# A nanobody interface with ribosomal protein L7Ae

The target is ribosomal protein L7Ae/L30e/S12e/Gadd45 from Petrotoga.

Target sequence: MGNGNSLNEQKILSYMGFASKAKKIVYGKQGLRNYIRSFQKKKLILIPKDVGSRVKLDVIKHCQVFDVPYIELYCSKSTIAKALGKQNISVIGITDESIIEGILKLYQ

Starting nanobody, numbered sequentially along the chain: QLQLVESGGGLVQAGGSMRLSCAASGTIDIHVMGWHRQAPGKQRELVAKIADEYIYYDDSVKGRFTISRDNTKNTVYLQMNSLKVEDTAVYYCAARKLFRTEFGYWGQGTQVTVSS

All structures and outcomes here come from computed predictions of the interface, not from measurements of binding.

## The CDR3 and CDR2 loops

What happens when the binder's Leu98, in CDR3, changes to Trp? The mutation is predicted to be severely damaging. Leucine rests against target Leu57 and Lys61, whereas the variant cannot be placed reliably on the target. The large indole ring may not fit that space. The starting design remains the template, the best design so far, on which each new variant is built.

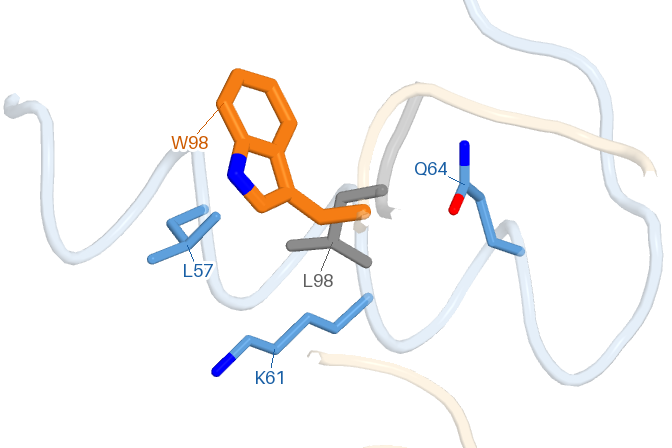
Leu98 to Trp, overlaid on the template's pose, with the old side chain gray, the new one orange and target Leu57, Lys61 and Gln64 blue. In every panel, a dashed line is a polar contact in that particular model; the text follows the consensus of the predictions, so the two can differ.

How does CDR2 respond to Glu53 to Arg together with Tyr54 to Leu? The modelled interface deteriorates sharply, leaving no dependable binding arrangement. Arginine removes a negative charge near target Asp58, but leucine cannot reproduce the tyrosine's hydrogen bond to that aspartate. The tyrosine also lies against target Asp58, Lys61, His62 and Val65, so its loss is a plausible cause, although the two mutations are not separated.

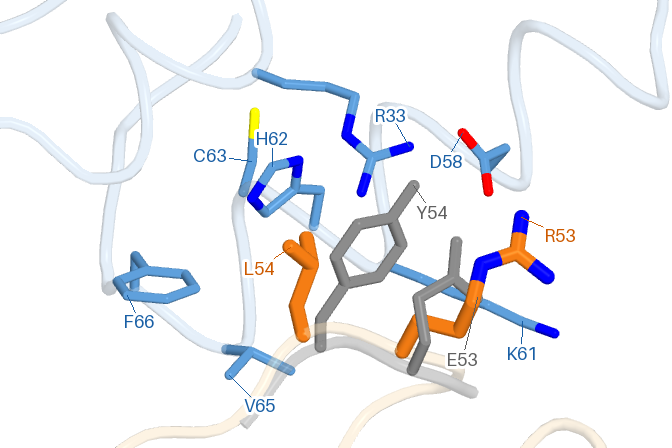
Glu53 to Arg and Tyr54 to Leu, overlaid on the template's pose near target Asp58, Lys61, His62 and Val65.

What about Ile50 to Lys with Tyr56 to Val, also in CDR2? This pair is predicted to be neutral, and the template stays. Either residue at binder position 50 only grazes target Val65. Valine at 56 keeps the tyrosine's contact with target Phe66 and adds Val65, suggesting that a smaller nonpolar group can serve here.

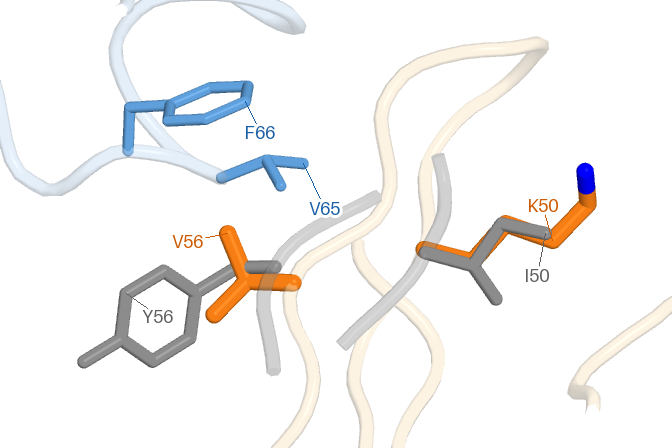
Ile50 to Lys and Tyr56 to Val beside target Val65 and Phe66.

What comes of pairing Tyr56 to Met in CDR2 with Phe99 to Arg in CDR3? The modelled interface improves, and both mutations enter the template. Methionine touches target Val65 as well as Phe66. Arginine keeps the phenylalanine's packing against target Ile60, while adding a salt bridge to Glu72 and a backbone hydrogen bond to Gln64. Its hydrocarbon stem and charged tip seem suited to this mixed surface, though the gain belongs to the pair. Binder Asp29 meanwhile loses its backbone hydrogen bond to target Lys61.

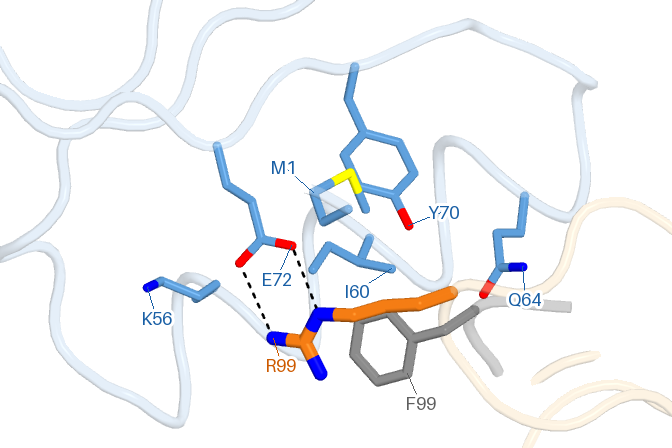
Phe99 to Arg with target Ile60, Gln64, Tyr70 and Glu72.

## Binder positions 49, 54 and 99

How does Tyr54 to Arg fare on its own? It is predicted to be strongly deleterious, and no convincing complex forms. Arginine might seem a natural partner for target Asp58, but it probably cannot reproduce the way the tyrosine ring lies along the target helix while hydrogen bonding to that residue.

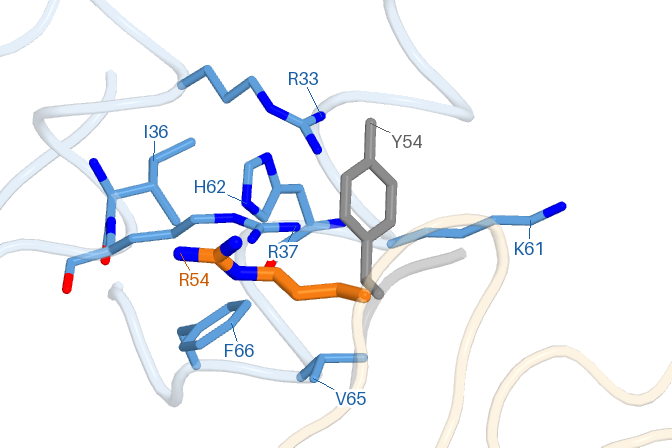
Tyr54 to Arg, overlaid on the template's pose near target Arg37, Lys61, His62 and Val65.

What does Arg99 to Ile do in CDR3? The modelled interface deteriorates. Isoleucine makes no lasting contact, giving up target Ile60, Gln64 and Glu72, and new hydrogen bonds from binder Asp29, Arg96 and Leu98 do not compensate. This single mutation suggests that the arginine's reach and charge matter.

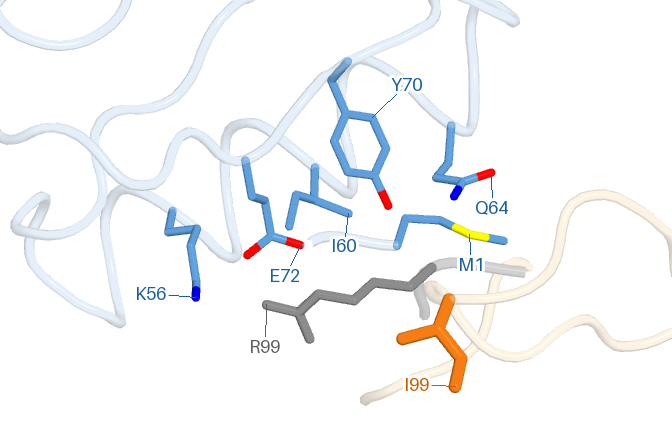
Arg99 to Ile with target Ile60, Gln64 and Glu72.

And if CDR2 takes both Lys49 to Ile and Tyr54 to Val? The combination is predicted to be highly damaging, and the binder's placement becomes uncertain. In the template, Lys49 touches target Val65 and forms a salt bridge with Asp67, in a target loop. Branched hydrocarbons can supply neither that bridge nor the tyrosine's hydrogen bond, and either loss could contribute.

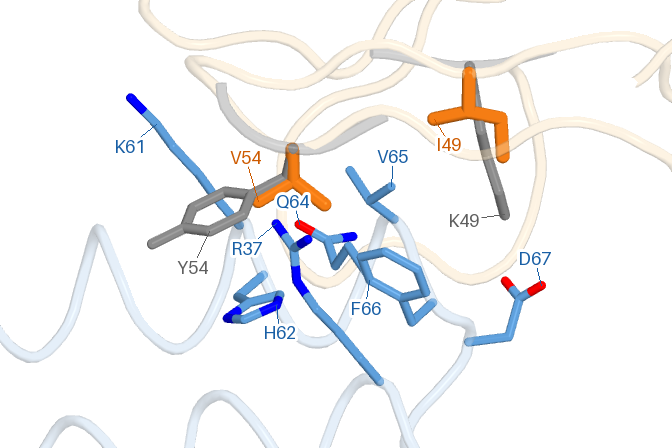
Lys49 to Ile and Tyr54 to Val, overlaid on the template's pose near target His62, Val65 and Asp67.

Where does Lys49 to Tyr with Arg99 to Ala lead? The modelled interface deteriorates greatly, with no trustworthy docking geometry. Both original side chains pair with target acids, Asp67 and Glu72 respectively. Their uncharged replacements may deprive CDR2 and CDR3 of an anchor each.

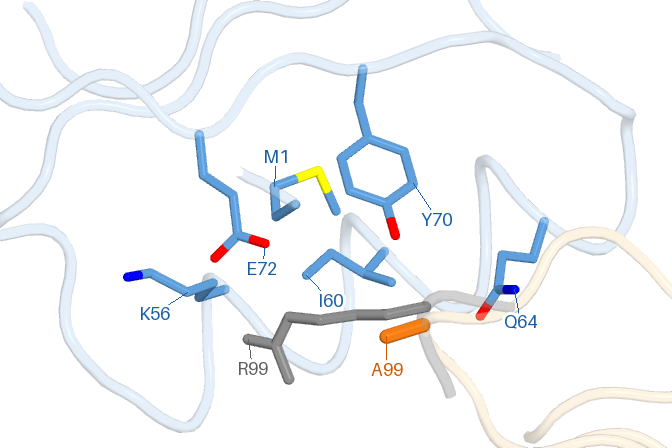
Arg99 to Ala, overlaid on the template's pose near target Ile60, Gln64 and Glu72.

## CDR1 and the neighbouring CDR2

What follows from Ile30 to Asp in CDR1 and Met56 to Tyr in CDR2? Together they are predicted to be beneficial, and both are carried forward. Neither residue at binder position 30 steadily touches the target, and the restored tyrosine keeps target Phe66 but releases Val65. Elsewhere, binder Asp29 regains its backbone hydrogen bond to target Lys61, binder Val32 meets target Val65, and binder Leu98 leaves target Leu57. An indirect adjustment of CDR1 is possible, but the contacts do not settle the cause.

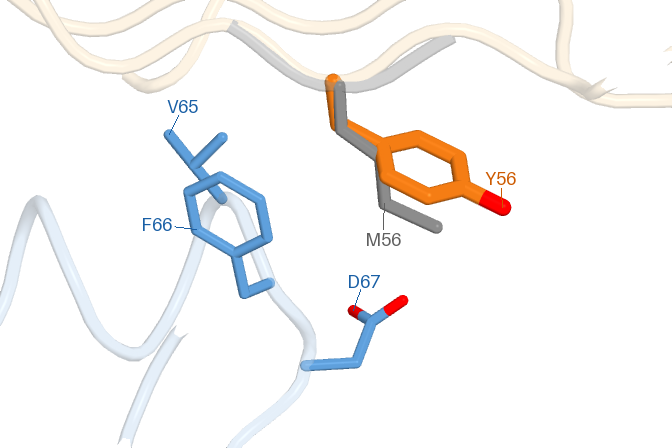
Met56 to Tyr beside target Val65, Phe66 and Asp67.

How do Tyr54 to Met and Tyr56 to Val behave together in CDR2? They are predicted to be severely deleterious. Methionine lies against target Lys61, His62, Val65 and Phe66 but loses the hydrogen bond to Asp58, while valine touches Val65 in addition to Phe66. Binder Lys49 also loses a hydrogen bond to the backbone of target Gln64. Since Val56 is tolerated in an earlier variant, suspicion falls mainly on position 54.

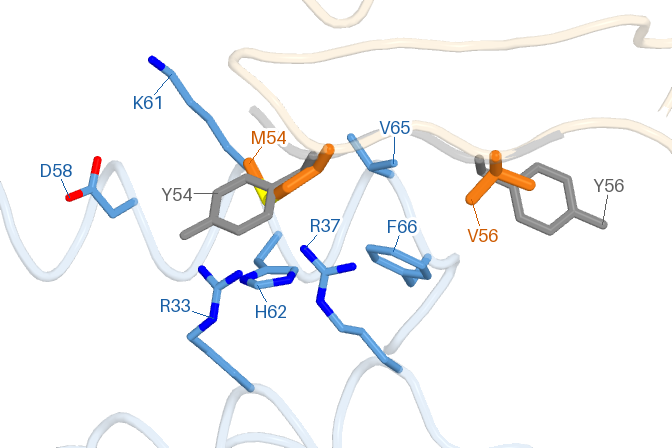
Tyr54 to Met and Tyr56 to Val with target Asp58, Lys61, His62, Val65 and Phe66.

What is the effect of Lys49 to Trp plus Ala51 to Glu in the same loop? The modelled interface deteriorates drastically, and the binder finds no reliable position. Tryptophan removes the charged amine that pairs with target Asp67 and hydrogen bonds to the backbone of Gln64 and Val65. Glutamate could attract target Lys61, but may be too large where alanine already touches that residue.

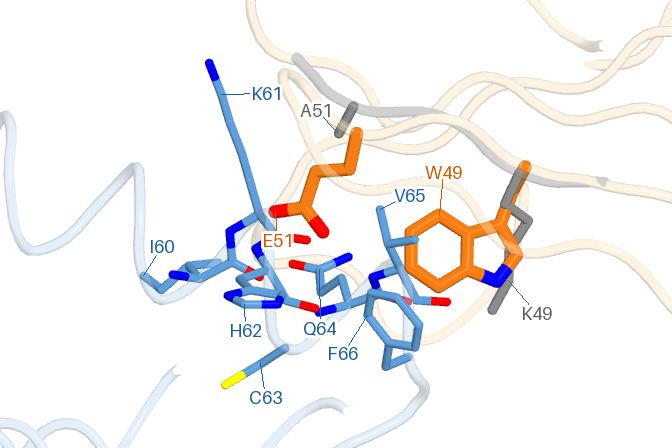
Lys49 to Trp and Ala51 to Glu, overlaid on the template's pose near target Lys61, Gln64 and Val65.

## Around target Gln64 and Val65

What should we expect from Arg96 to Gln in CDR3? It is predicted to be advantageous, and Gln96 joins the template. Arginine makes a hydrogen bond to the backbone of target Gln64 and a salt bridge with Asp67, whereas glutamine merely brushes Gln64. Binder Lys49 also loses its hydrogen bond to the backbone of target Val65. These losses do not explain the gain; perhaps two positive side chains near Asp67 crowd each other.

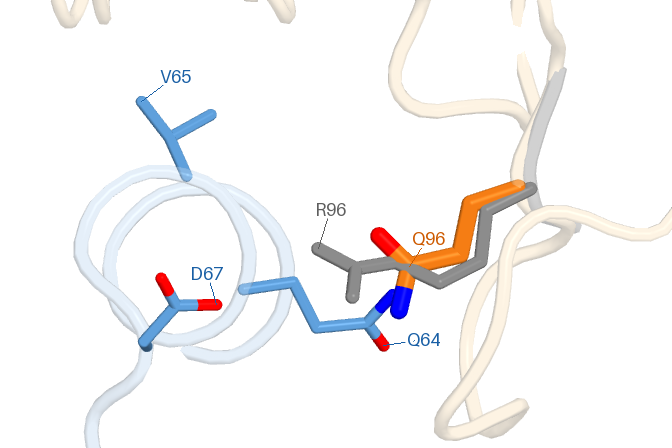
Arg96 to Gln with target Gln64, Val65 and Asp67.

How does CDR2 take Tyr54 to Ala alongside Ile55 to Leu? The pair is predicted to be damaging. Alanine still touches target His62 and Val65 but no longer reaches Asp58 or Lys61. Either residue at binder position 55 only skims target Val65 and Phe66, so the missing ring and hydroxyl are the likelier cause.

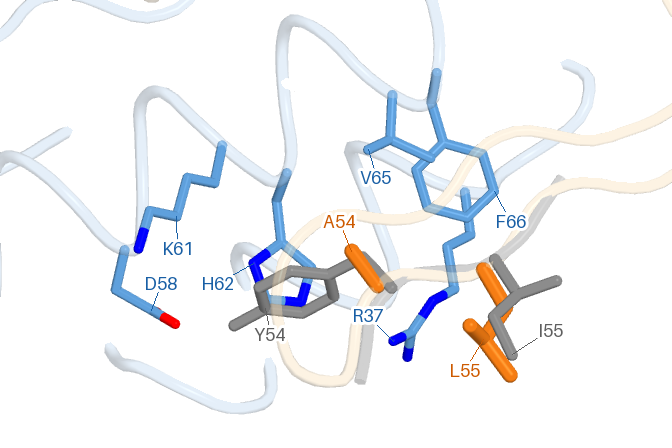
Tyr54 to Ala and Ile55 to Leu with target Asp58, Lys61, His62 and Val65.

What happens with Val32 to Thr in CDR1 and Lys49 to Arg in CDR2? The modelled interface deteriorates. Threonine keeps the contact with target Val65 and adds a hydrogen bond to Gln64. Arginine hydrogen bonds to the target backbone at Val65 instead of Gln64 and, despite its charge, lacks the salt bridge to Asp67. Lysine's geometry may therefore matter, though neither mutation is tested alone.

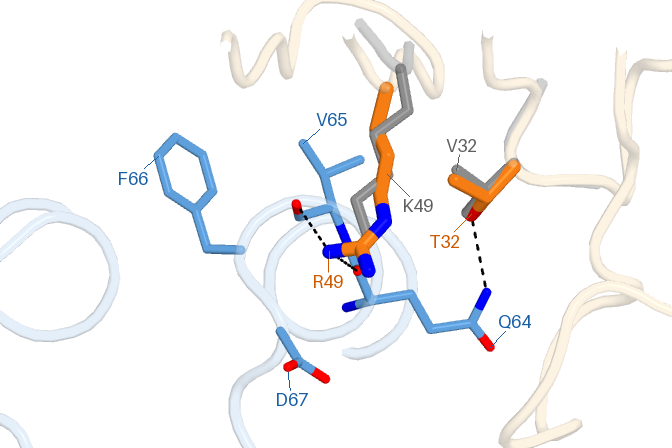
Val32 to Thr and Lys49 to Arg beside target Gln64, Val65 and Asp67.

## Along the target helix

What do Glu53 to Trp and Tyr56 to Met bring to CDR2? They are predicted to be neutral, so the template is unchanged. Tryptophan removes the like charge near target Asp58 without making a stable contact, and methionine meets target Phe66 as tyrosine does. The apparent repulsion at binder position 53 seems to cost little.

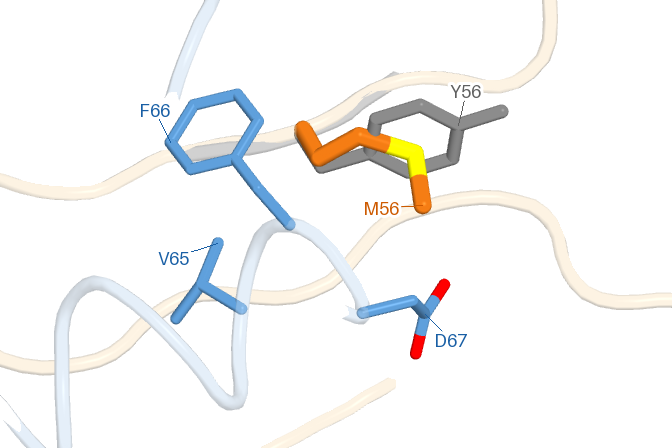
Tyr56 to Met with target Val65, Phe66 and Asp67.

What of Tyr54 to His, in the same loop? It is predicted to be tolerated, about level with the template, which keeps tyrosine. Histidine no longer packs against target Asp58 but preserves the hydrogen bond to it, along with contacts to Lys61, His62 and Val65. A flat ring with a hydrogen bond donor appears to be what the two residues usefully share.

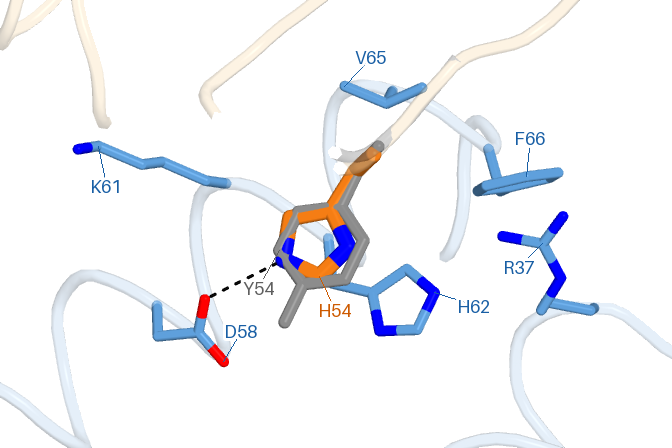
Tyr54 to His with target Asp58, Lys61, His62 and Val65.

How does CDR3 respond to Leu98 to Asn? The mutation is predicted to be strongly deleterious. Leucine sits against target Ile60 and Lys61, whereas the similarly sized but polar asparagine holds no steady contact. Binder Tyr54 also loses target Lys61, and binder Arg99 loses its backbone hydrogen bond to target Gln64. A new salt bridge from binder Glu53 to target Arg33 does not compensate, suggesting that leucine's nonpolar packing helps seat both loops.

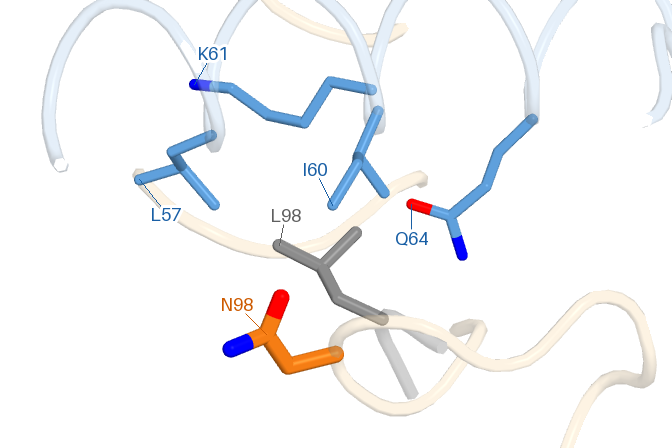
Leu98 to Asn with target Leu57, Ile60, Lys61 and Gln64.

## The whole interface

The best design overall differs from the start by Ile30 to Asp, Arg96 to Gln and Phe99 to Arg. Its interface is modelled with confidence and ranks far above the starting one.

Final nanobody: QLQLVESGGGLVQAGGSMRLSCAASGTIDDHVMGWHRQAPGKQRELVAKIADEYIYYDDSVKGRFTISRDNTKNTVYLQMNSLKVEDTAVYYCAAQKLRRTEFGYWGQGTQVTVSS

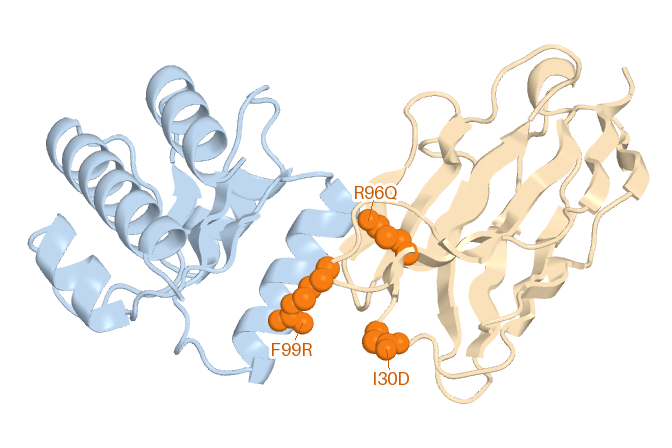
The final complex, with the target pale blue, the binder pale orange and the side chains that differ from the start as orange spheres.

The predictions favor a binder that covers the target helix from Asp58 to Phe66 and pairs with the acids beyond it. In CDR2, they favor a hydrogen-bonding ring, Tyr or His, at position 54 facing target Asp58, and lysine at 49 facing target Asp67, although Lys49 is only ever replaced alongside another mutation. In CDR3, they favor a medium-sized nonpolar leucine at 98 against target Ile60 and Lys61, arginine at 99 reaching target Glu72, and glutamine over arginine at 96.

Binder position 56 is more permissive, with Tyr, Met and Val all reaching target Phe66. The changes to avoid, by these predictions, are removing the ring at 54, placing a very bulky or polar residue at 98, and giving up the salt bridges from 49 and 99.